# Interface changes in a minibinder against a RimJ/RimL family N-acetyltransferase

The target is a RimJ/RimL family protein N-acetyltransferase from Actinomycetes.

Target sequence: MTDWFDRPVLAGAHVRLEPLSLDHAEGLFAASADPGIWTWLRHRQPSTVDEMRAIVAGSLAAHAAGKTVPWVQVDAGSGEVAGTTSYHDVEATDRGLCIGGTWIGAKWRRTGVNTEAKLLLLDRAFGDLGAERVAWHTDHRNERSQRAIERLGAAREGVLRRHRLRPDGSFRDTVVYSIVAEEWPPARERLVSKLAR

Starting binder: SKDEKLLEVAIEIFKFLDEKNVENITLDALLKFIESAAKKYKMSPAEVASSMIVVLSYVGSPGSKILAKQLDEYKELISR

Here is the predicted structure of the unmutated complex.
């Protein structure tokens, strides 16, 4: 039985998904200099590598607590750290998980690194793990994230009203999307086609 | 090493927040934890406070956000 909390390296022609480690902190700090990356994330932007190191340690502690499964996106061509992405809300008995905690540096957003990272995570979820459902949760104000999820072919399931308190005291509504197992083969074909260019 | 201590402290903070239910933790209890952990791991209280703010931000509940803000305000006092 495959462990849904395991973090194997997932490698493709454009990206290598490595298990998050403290050695990635300098690369993650460099890749995340754009303040816009931090707008929708739970942590405020680190001002030093040591602050990024604390964020990485927190994510590793969350993994140890069974709350997240984090990888780093590494550009296969250059070896540069490009960003991070995770599984969370992992429910192995219900065969479901969410993908989130995801950002990628601006340099890589419209590249095969970004596209292939999504392919590798979804292939692992539906193929290796046998997931029936993969979901995304995003802030209703985060239109970029909503459009990116919709381009994957995910179905919009609805809105969790006043789901989370934001740091500024306002309440966020959370838009929920999903792909179910039988929808993945055609969605996969689109991602593979994008990479073949 | 510094990295090993940082990870161990973050794990201890997660355990503390889980055991106490973050919505019920007072600032005084949190500051006592920080002083104890700083001594145990040979870190400054400010370093432990920074790690606590990160883990509280990860938790993300209303109580954790209130505590993180309060701790930000006290961080300079405990960095001595």
């Amino acid at each position: 039985m495959t462990d849904w909390f395991d973090r194997p390296v997932l490698a493709g022609a454009h990206v290598r998904l490595e298990p998050l480690s403290l050695d990635h902190a300098e690369g993650l700090f460099a890749a995340s200099a754009d303040p816009g990356i931090w707008t929708w994330l739970r942590h405020r932007q680190p001002s030093t590598v040591d602050e990024m190191r604390a964020i990485v340690a927190g994510s590793l502690a969350a993994h140890a607590a069974g709350k997240t499964v984090p990888w780093v996106q590494v550009d296969a061509g250059s070896g540069e750290v490009a960003g991070t992405t995770s599984y969370h809300d992992v429910e192995a008995t219900d065969r479901g998980l969410c993908i989130g905690g995801t950002w990628i540096g601006a340099k890589w957003r419209r590249t095969g690194v970004n596209t292939e990272a999504k392919l590798l995570l979804l292939d692992r979820a539906f193929g290796d793990l046998g997931a029936e459902r993969v979901a995304w949760h995003t802030d209703h104000r985060n239109e970029r994230s909503q459009r990116a999820i919709e381009r994957l072919g995910a179905a919009r399931e609805g809105v969790l009203r006043r789901h989370r308190l934001r740091p500024d005291g306002s309440f966020r509504d959370t838009v929920v999307y999903s792909i179910v197992a039988e929808e993945w083969p055609p969605a996969r074909e689109r991602l593979v086609s994008k990479l073949a260019r | 090493s510094k990295d090993e201590k940082l990870l161990e402290v973050a794990i201890e903070i997660f355990k503390f927040l889980d055991e106490k239910n973050v919505e019920n933790i007072t600032l005084d209890a949190l500051l006592k934890f920080i002083e104890s952990a700083a001594k145990k791991y040979k870190m400054s209280p400010a370093e432990v406070a920074s790690s606590m703010i990160v883990v509280l931000s990860y938790v993300g509940s209303p109580g954790s956000k209130i505590l993180a803000k309060q701790l930000d305000e006290y961080k300079e006092l405990i960095s001595r």

All structures and outcomes here are computed: a prediction, not an assay, decides each comparison.

## Round 1

The binder receives A10S, F14L, D18S and Y58V. Originally, its Ala10 touches target Ala57; Phe14 covers target Ala61, Ala62 and Lys67, which Asp18 grazes; and Tyr58 contacts target Arg42, His43 and Ala62.

These swaps are predicted to leave a far weaker binder and are dropped. Leu14 reaches only target Ala61, and Val58 retains only a backbone hydrogen bond to target Arg42. Losing both aromatic rings probably removes useful packing.

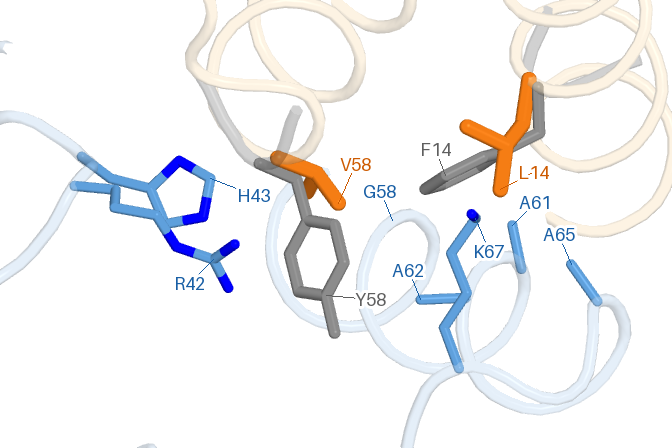
Y58V and F14L near target Arg42, His43, Ala61 and Lys67, with old side chains gray, new ones orange and target residues blue. Each close-up shows one of several predicted models, with close polar atoms joined by dashes; only those that persist from model to model count as bonds in the text.

## Round 2

The changes are I11M, V54R, P62V and K65L. Binder Ile11 touches target Ala61, Val54 meets target Ala54 and Ile55, and Pro62 and Lys65 contact target Leu165.

The predicted call is sharply reduced binding, so the starting design stays. Arg54 trades target Ala54 for His43, Leu65 cannot hydrogen-bond to target Leu165, and Tyr58 loses target Arg42. A long, charged residue at position 54 may disturb the fit.

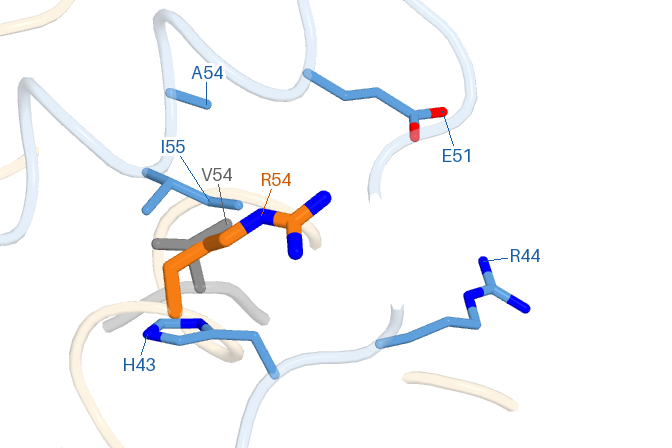
V54R near target His43, Ala54 and Ile55.

## Round 3

This round combines A10E, I11W, F14Q and Y58F. The first three binder positions line the target from Ala57 to Lys67, while Tyr58 contacts target Arg42, His43 and Ala62.

When these changes are introduced, modelled binding is greatly weakened, and they are discarded. The binder cannot be placed reliably, so contacts offer no explanation.

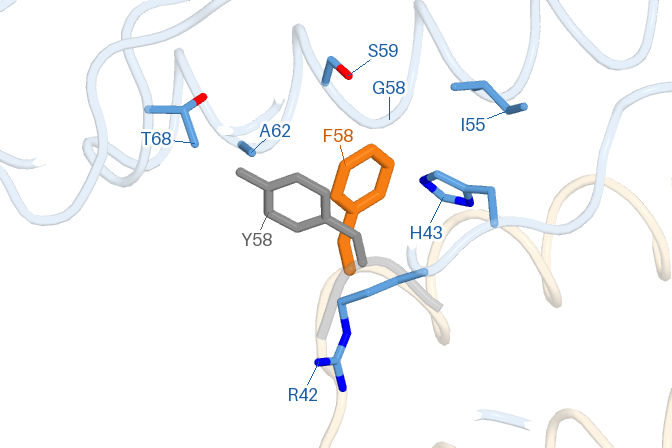
The Y58F site near target Arg42, His43 and Ser59.

## Round 4

A10S and S50N alter binder Ala10, which rests against target Ala57, and Ser50, which has no consistent partner.

In the model, the pair renders the binder stickier toward the target and is carried forward. Ser10 keeps target Ala57, and Asn50 just reaches target Glu51. These small differences neither explain the gain nor show which change matters.

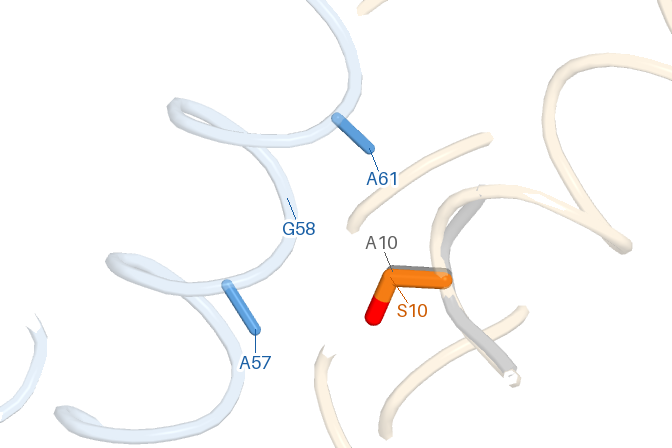
A10S near target Ala57, Gly58 and Ala61.

## Round 5

Next come S10G and Y58F. In the best design so far, Ser10 touches target Ala57, while Tyr58 hydrogen-bonds to target Ser59 and lies against His43, Gly58 and Ala62.

The model suggests lower affinity than before, and neither change is kept. Gly10 leaves target Ala57, and Phe58 adds contact with target Arg42 but loses the Ser59 bond. The missing hydroxyl or glycine's tendency to loosen helices could be responsible.

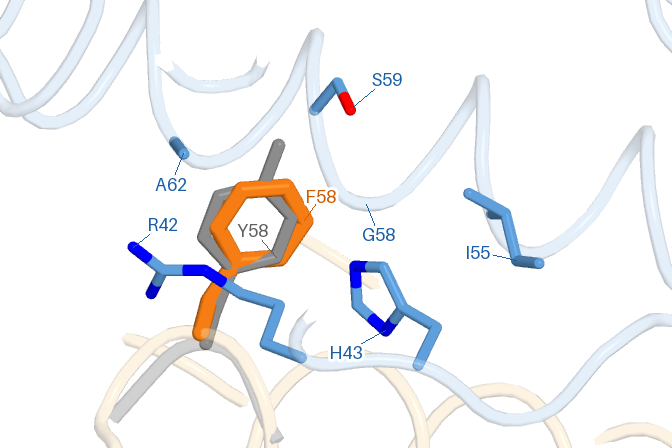
Y58F near target Arg42, His43, Ser59 and Ala62.

## Round 6

S10L and G60Y replace binder Ser10, against target Ala57, and the loop residue Gly60, which brushes target Arg42.

Their predicted effect is a large drop in binding, so both are dropped. Tyr60 gains target Arg164 and a hydrogen bond to Arg42, but Leu6 loses target Arg53 and Val54 loses target Ala54. Leu10, still against target Ala57, may wedge the helices apart.

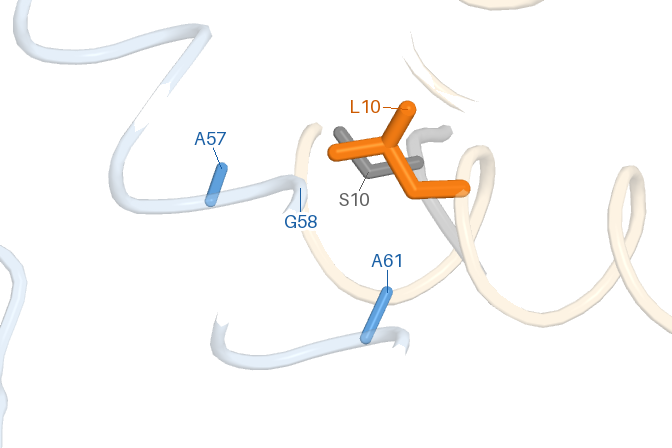
S10L near target Ala57, Gly58 and Ala61.

## Round 7

The changes are F14L and G60S. Binder Phe14 covers target Ala61, Ala62, Ala65 and Lys67, and Gly60 grazes target Arg42.

Swapping them in is expected to give about as good a binder, and the best design so far stands. Leu14 keeps all four partners, suggesting that an aliphatic side chain can serve here. Elsewhere, a new salt bridge to target Lys67 may offset a lost hydrogen bond to target Leu165.

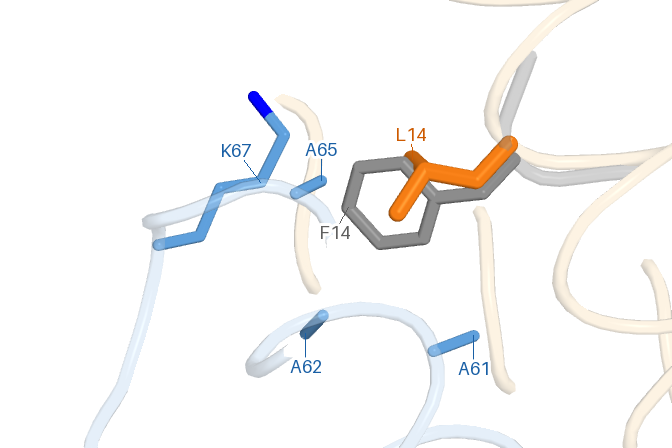
F14L near target Ala61, Ala62, Ala65 and Lys67.

## Round 8

This round tries L6I, S10D, I11V and D72E. Binder Leu6, Ser10 and Ile11 together cover target Arg53, Ala57 and Ala61, while Asp72 pairs with target Arg44.

The computed verdict is much poorer binding, and the set is discarded. Asp10 hydrogen-bonds to the backbone of target Gly58, but Ile6 nearly disengages and Glu72 loses the salt bridge. A charge at position 10 probably suits this alanine-rich surface poorly.

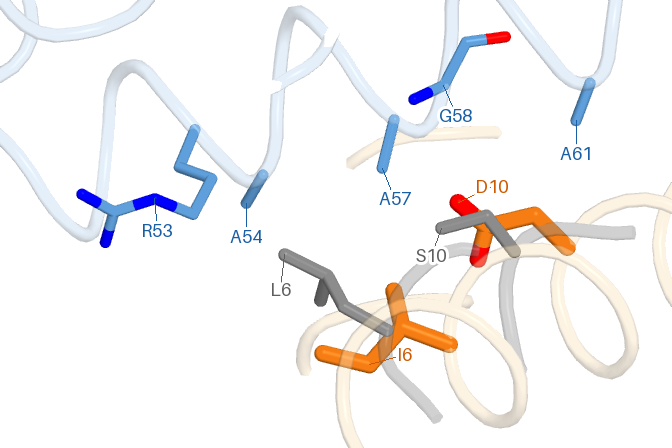
S10D and L6I near target Arg53, Ala57 and Gly58.

## Round 9

P62I and K65D change binder Pro62, which grazes target Leu165, and Lys65, which hydrogen-bonds to that residue's backbone.

When they enter the best design so far, predicted binding improves, and both are kept. Ile62 nestles against target His163, Arg164 and Phe171. Asp65 preserves the hydrogen bond and forms salt bridges with target Arg42 and Arg164. Broader packing and complementary charge plausibly both contribute.

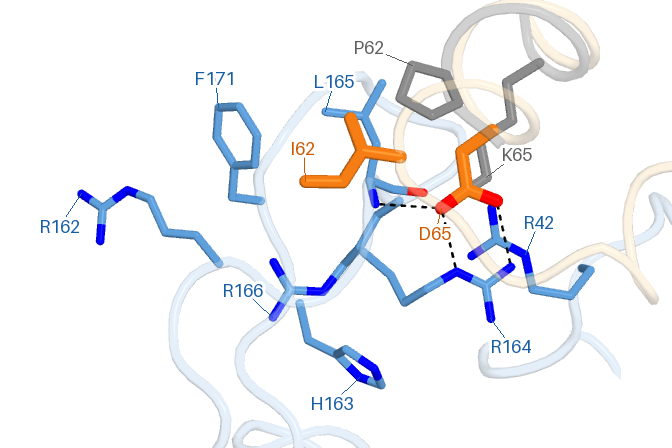
K65D and P62I near target Arg42, Arg164, Leu165 and Phe171.

## Round 10

L7W and D72E lengthen binder Leu7, against target Leu60 and Ala61, and Asp72, paired with target Arg44.

The modelled binder is about as sticky as before, and neither change is adopted. Trp7 keeps the same partners, and Glu72 holds the salt bridge this time. The extra size apparently adds little.

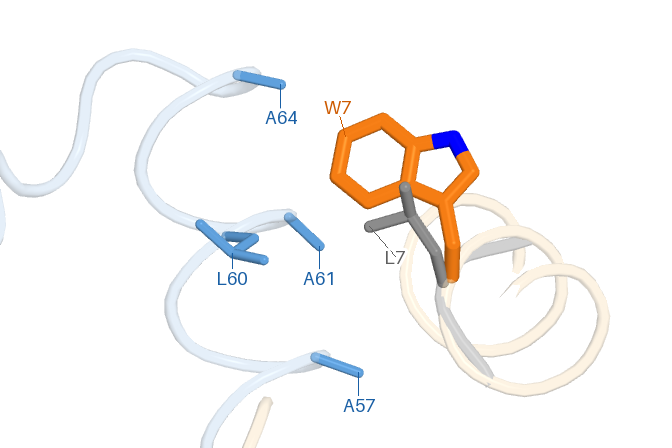
L7W near target Leu60 and Ala61.

## Round 11

The changes are V54H and K75M. Binder Val54 contacts target His43, Ile55 and Gly58, while Lys75 has no lasting partner.

The model leaves affinity roughly where it was, so the pair is set aside. His54 hydrogen-bonds to target His43 and touches Ala54 and Ile55, while Met75 stays free. Position 54 seems to tolerate some polarity.

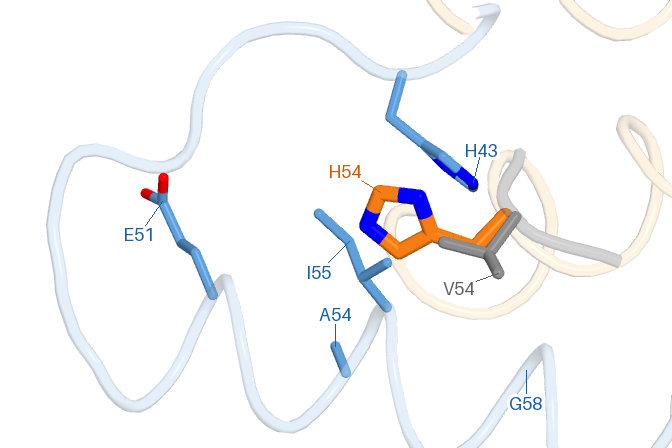
V54H near target His43, Ala54 and Ile55.

## Round 12

N50M and E76P replace binder Asn50, which brushes target Glu51, and Glu76, which pairs with target Arg44.

In effect, they leave predicted binding about as it was, and neither is retained. Met50 reaches target Ile55, while Pro76 gives up the salt bridge. The effects may cancel, or both may be minor.

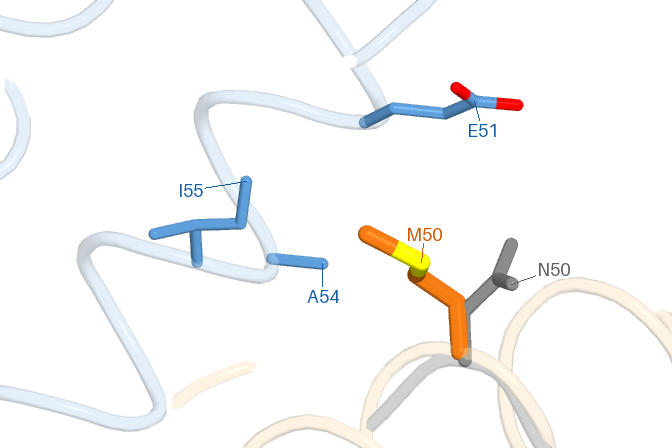
N50M near target Glu51 and Ile55.

## Round 13

This round combines F16Y, V54I, G60P and K75Y. Binder Val54 contacts target His43, Ile55 and Gly58, Gly60 grazes target Arg164, and Phe16 and Lys75 lack stable target partners.

The swaps are predicted to make a stronger binder, and all four are carried forward. Only Ile54 changes partners, exchanging target Gly58 for Ala54. It may fill the space better, or Pro60 may stiffen the loop, but neither effect is isolated.

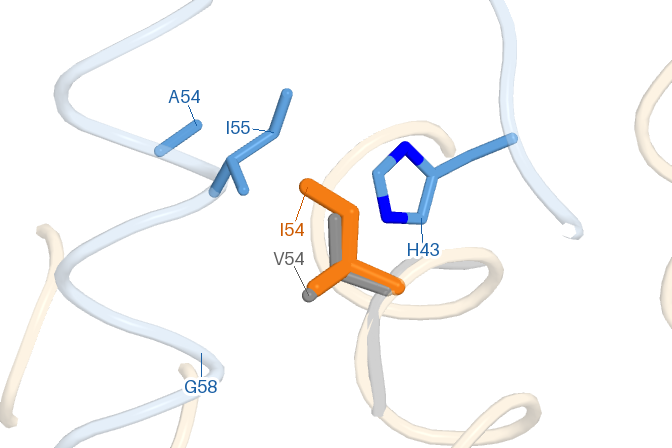
V54I near target His43, Ala54, Ile55 and Gly58.

## Round 14

The changes are I54V, P60S, I62R and D65L. Binder Ile54 touches target His43, Ala54 and Ile55. Pro60 grazes target Arg164, Ile62 covers target His163, Arg164 and Phe171, and Asp65 bridges target Arg42 and Arg164.

The predicted call is greatly reduced binding, and the set is dropped. Val54 keeps the same partners, but Arg62 and Leu65 touch only target Leu165. Losing both salt bridges and the Ile62 packing is the likely cost.

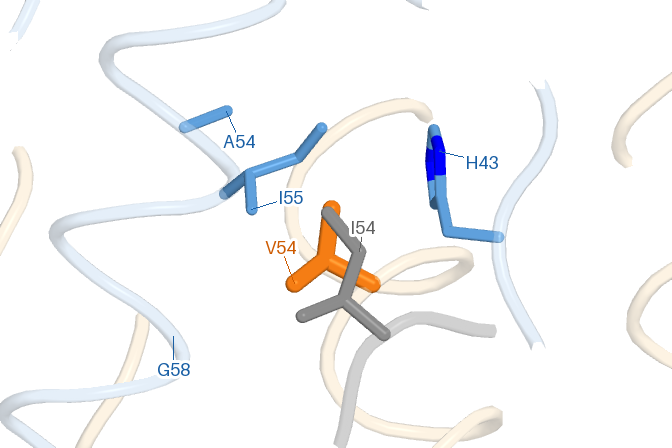
I54V near target His43, Ala54 and Ile55.

## Round 15

This round introduces D3N, F14A, D65K and K69R. Binder Asp3 pairs with target Arg53, and Asp65 with target Arg42 and Arg164. Phe14 covers target Ala61, Ala62, Ala65 and Lys67, and Lys69 meets target Pro167 and Gly169.

With these changes, computed binding is weakened, and none is kept. Those salt bridges disappear, Ala14 reaches only target Ala61, and Arg69 merely brushes target Pro167. Poorer charge pairing and thinner packing probably share the responsibility.

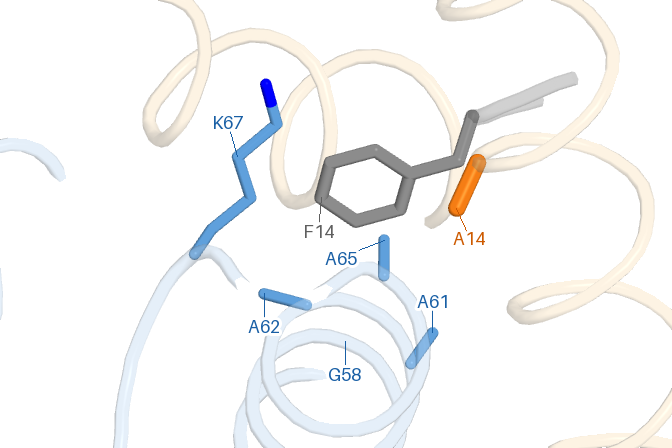
F14A near target Ala61, Ala62, Ala65 and Lys67.

## Final design

The overall best comes from round 13 and carries A10S, F16Y, S50N, V54I, G60P, P62I, K65D and K75Y. It is predicted to bind far better than the start, with a confidently modelled interface.

Final sequence: SKDEKLLEVSIEIFKYLDEKNVENITLDALLKFIESAAKKYKMSPAEVANSMIIVLSYVPSIGSDILAKQLDEYYELISR

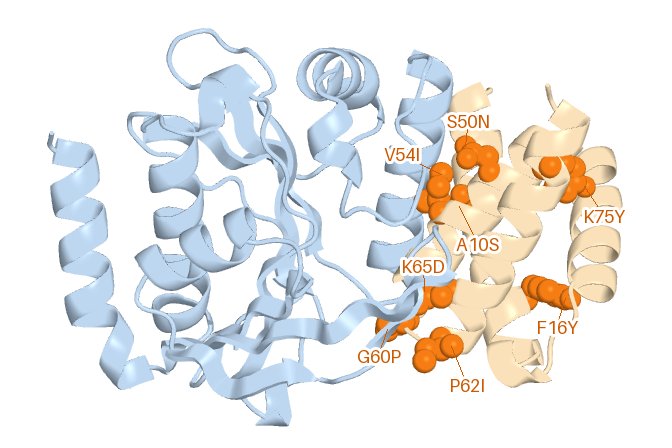
The final complex, with the target pale blue, the binder pale orange and side chains that differ from the start as orange spheres.

## What the target wants

Because changes came in groups, single-position preferences are inferences. Along the target helix from Arg53 to Ala65, the predictions favor hydrophobic binder residues at positions 6, 7, 11, 14 and 54, a small serine at 10, and a tyrosine at 58 that packs and hydrogen-bonds to target Ser59. Near target Phe171, they favor isoleucine at 62.

They also favor acidic residues opposite the target's arginines: binder Asp65 for Arg42 and Arg164, Asp3 for Arg53, and Asp or Glu at 72 for Arg44. They disfavor designs with glycine, bulk or negative charge at binder position 10, alanine at 14, arginine at 54 or 62, or loss of Tyr58 or Asp65.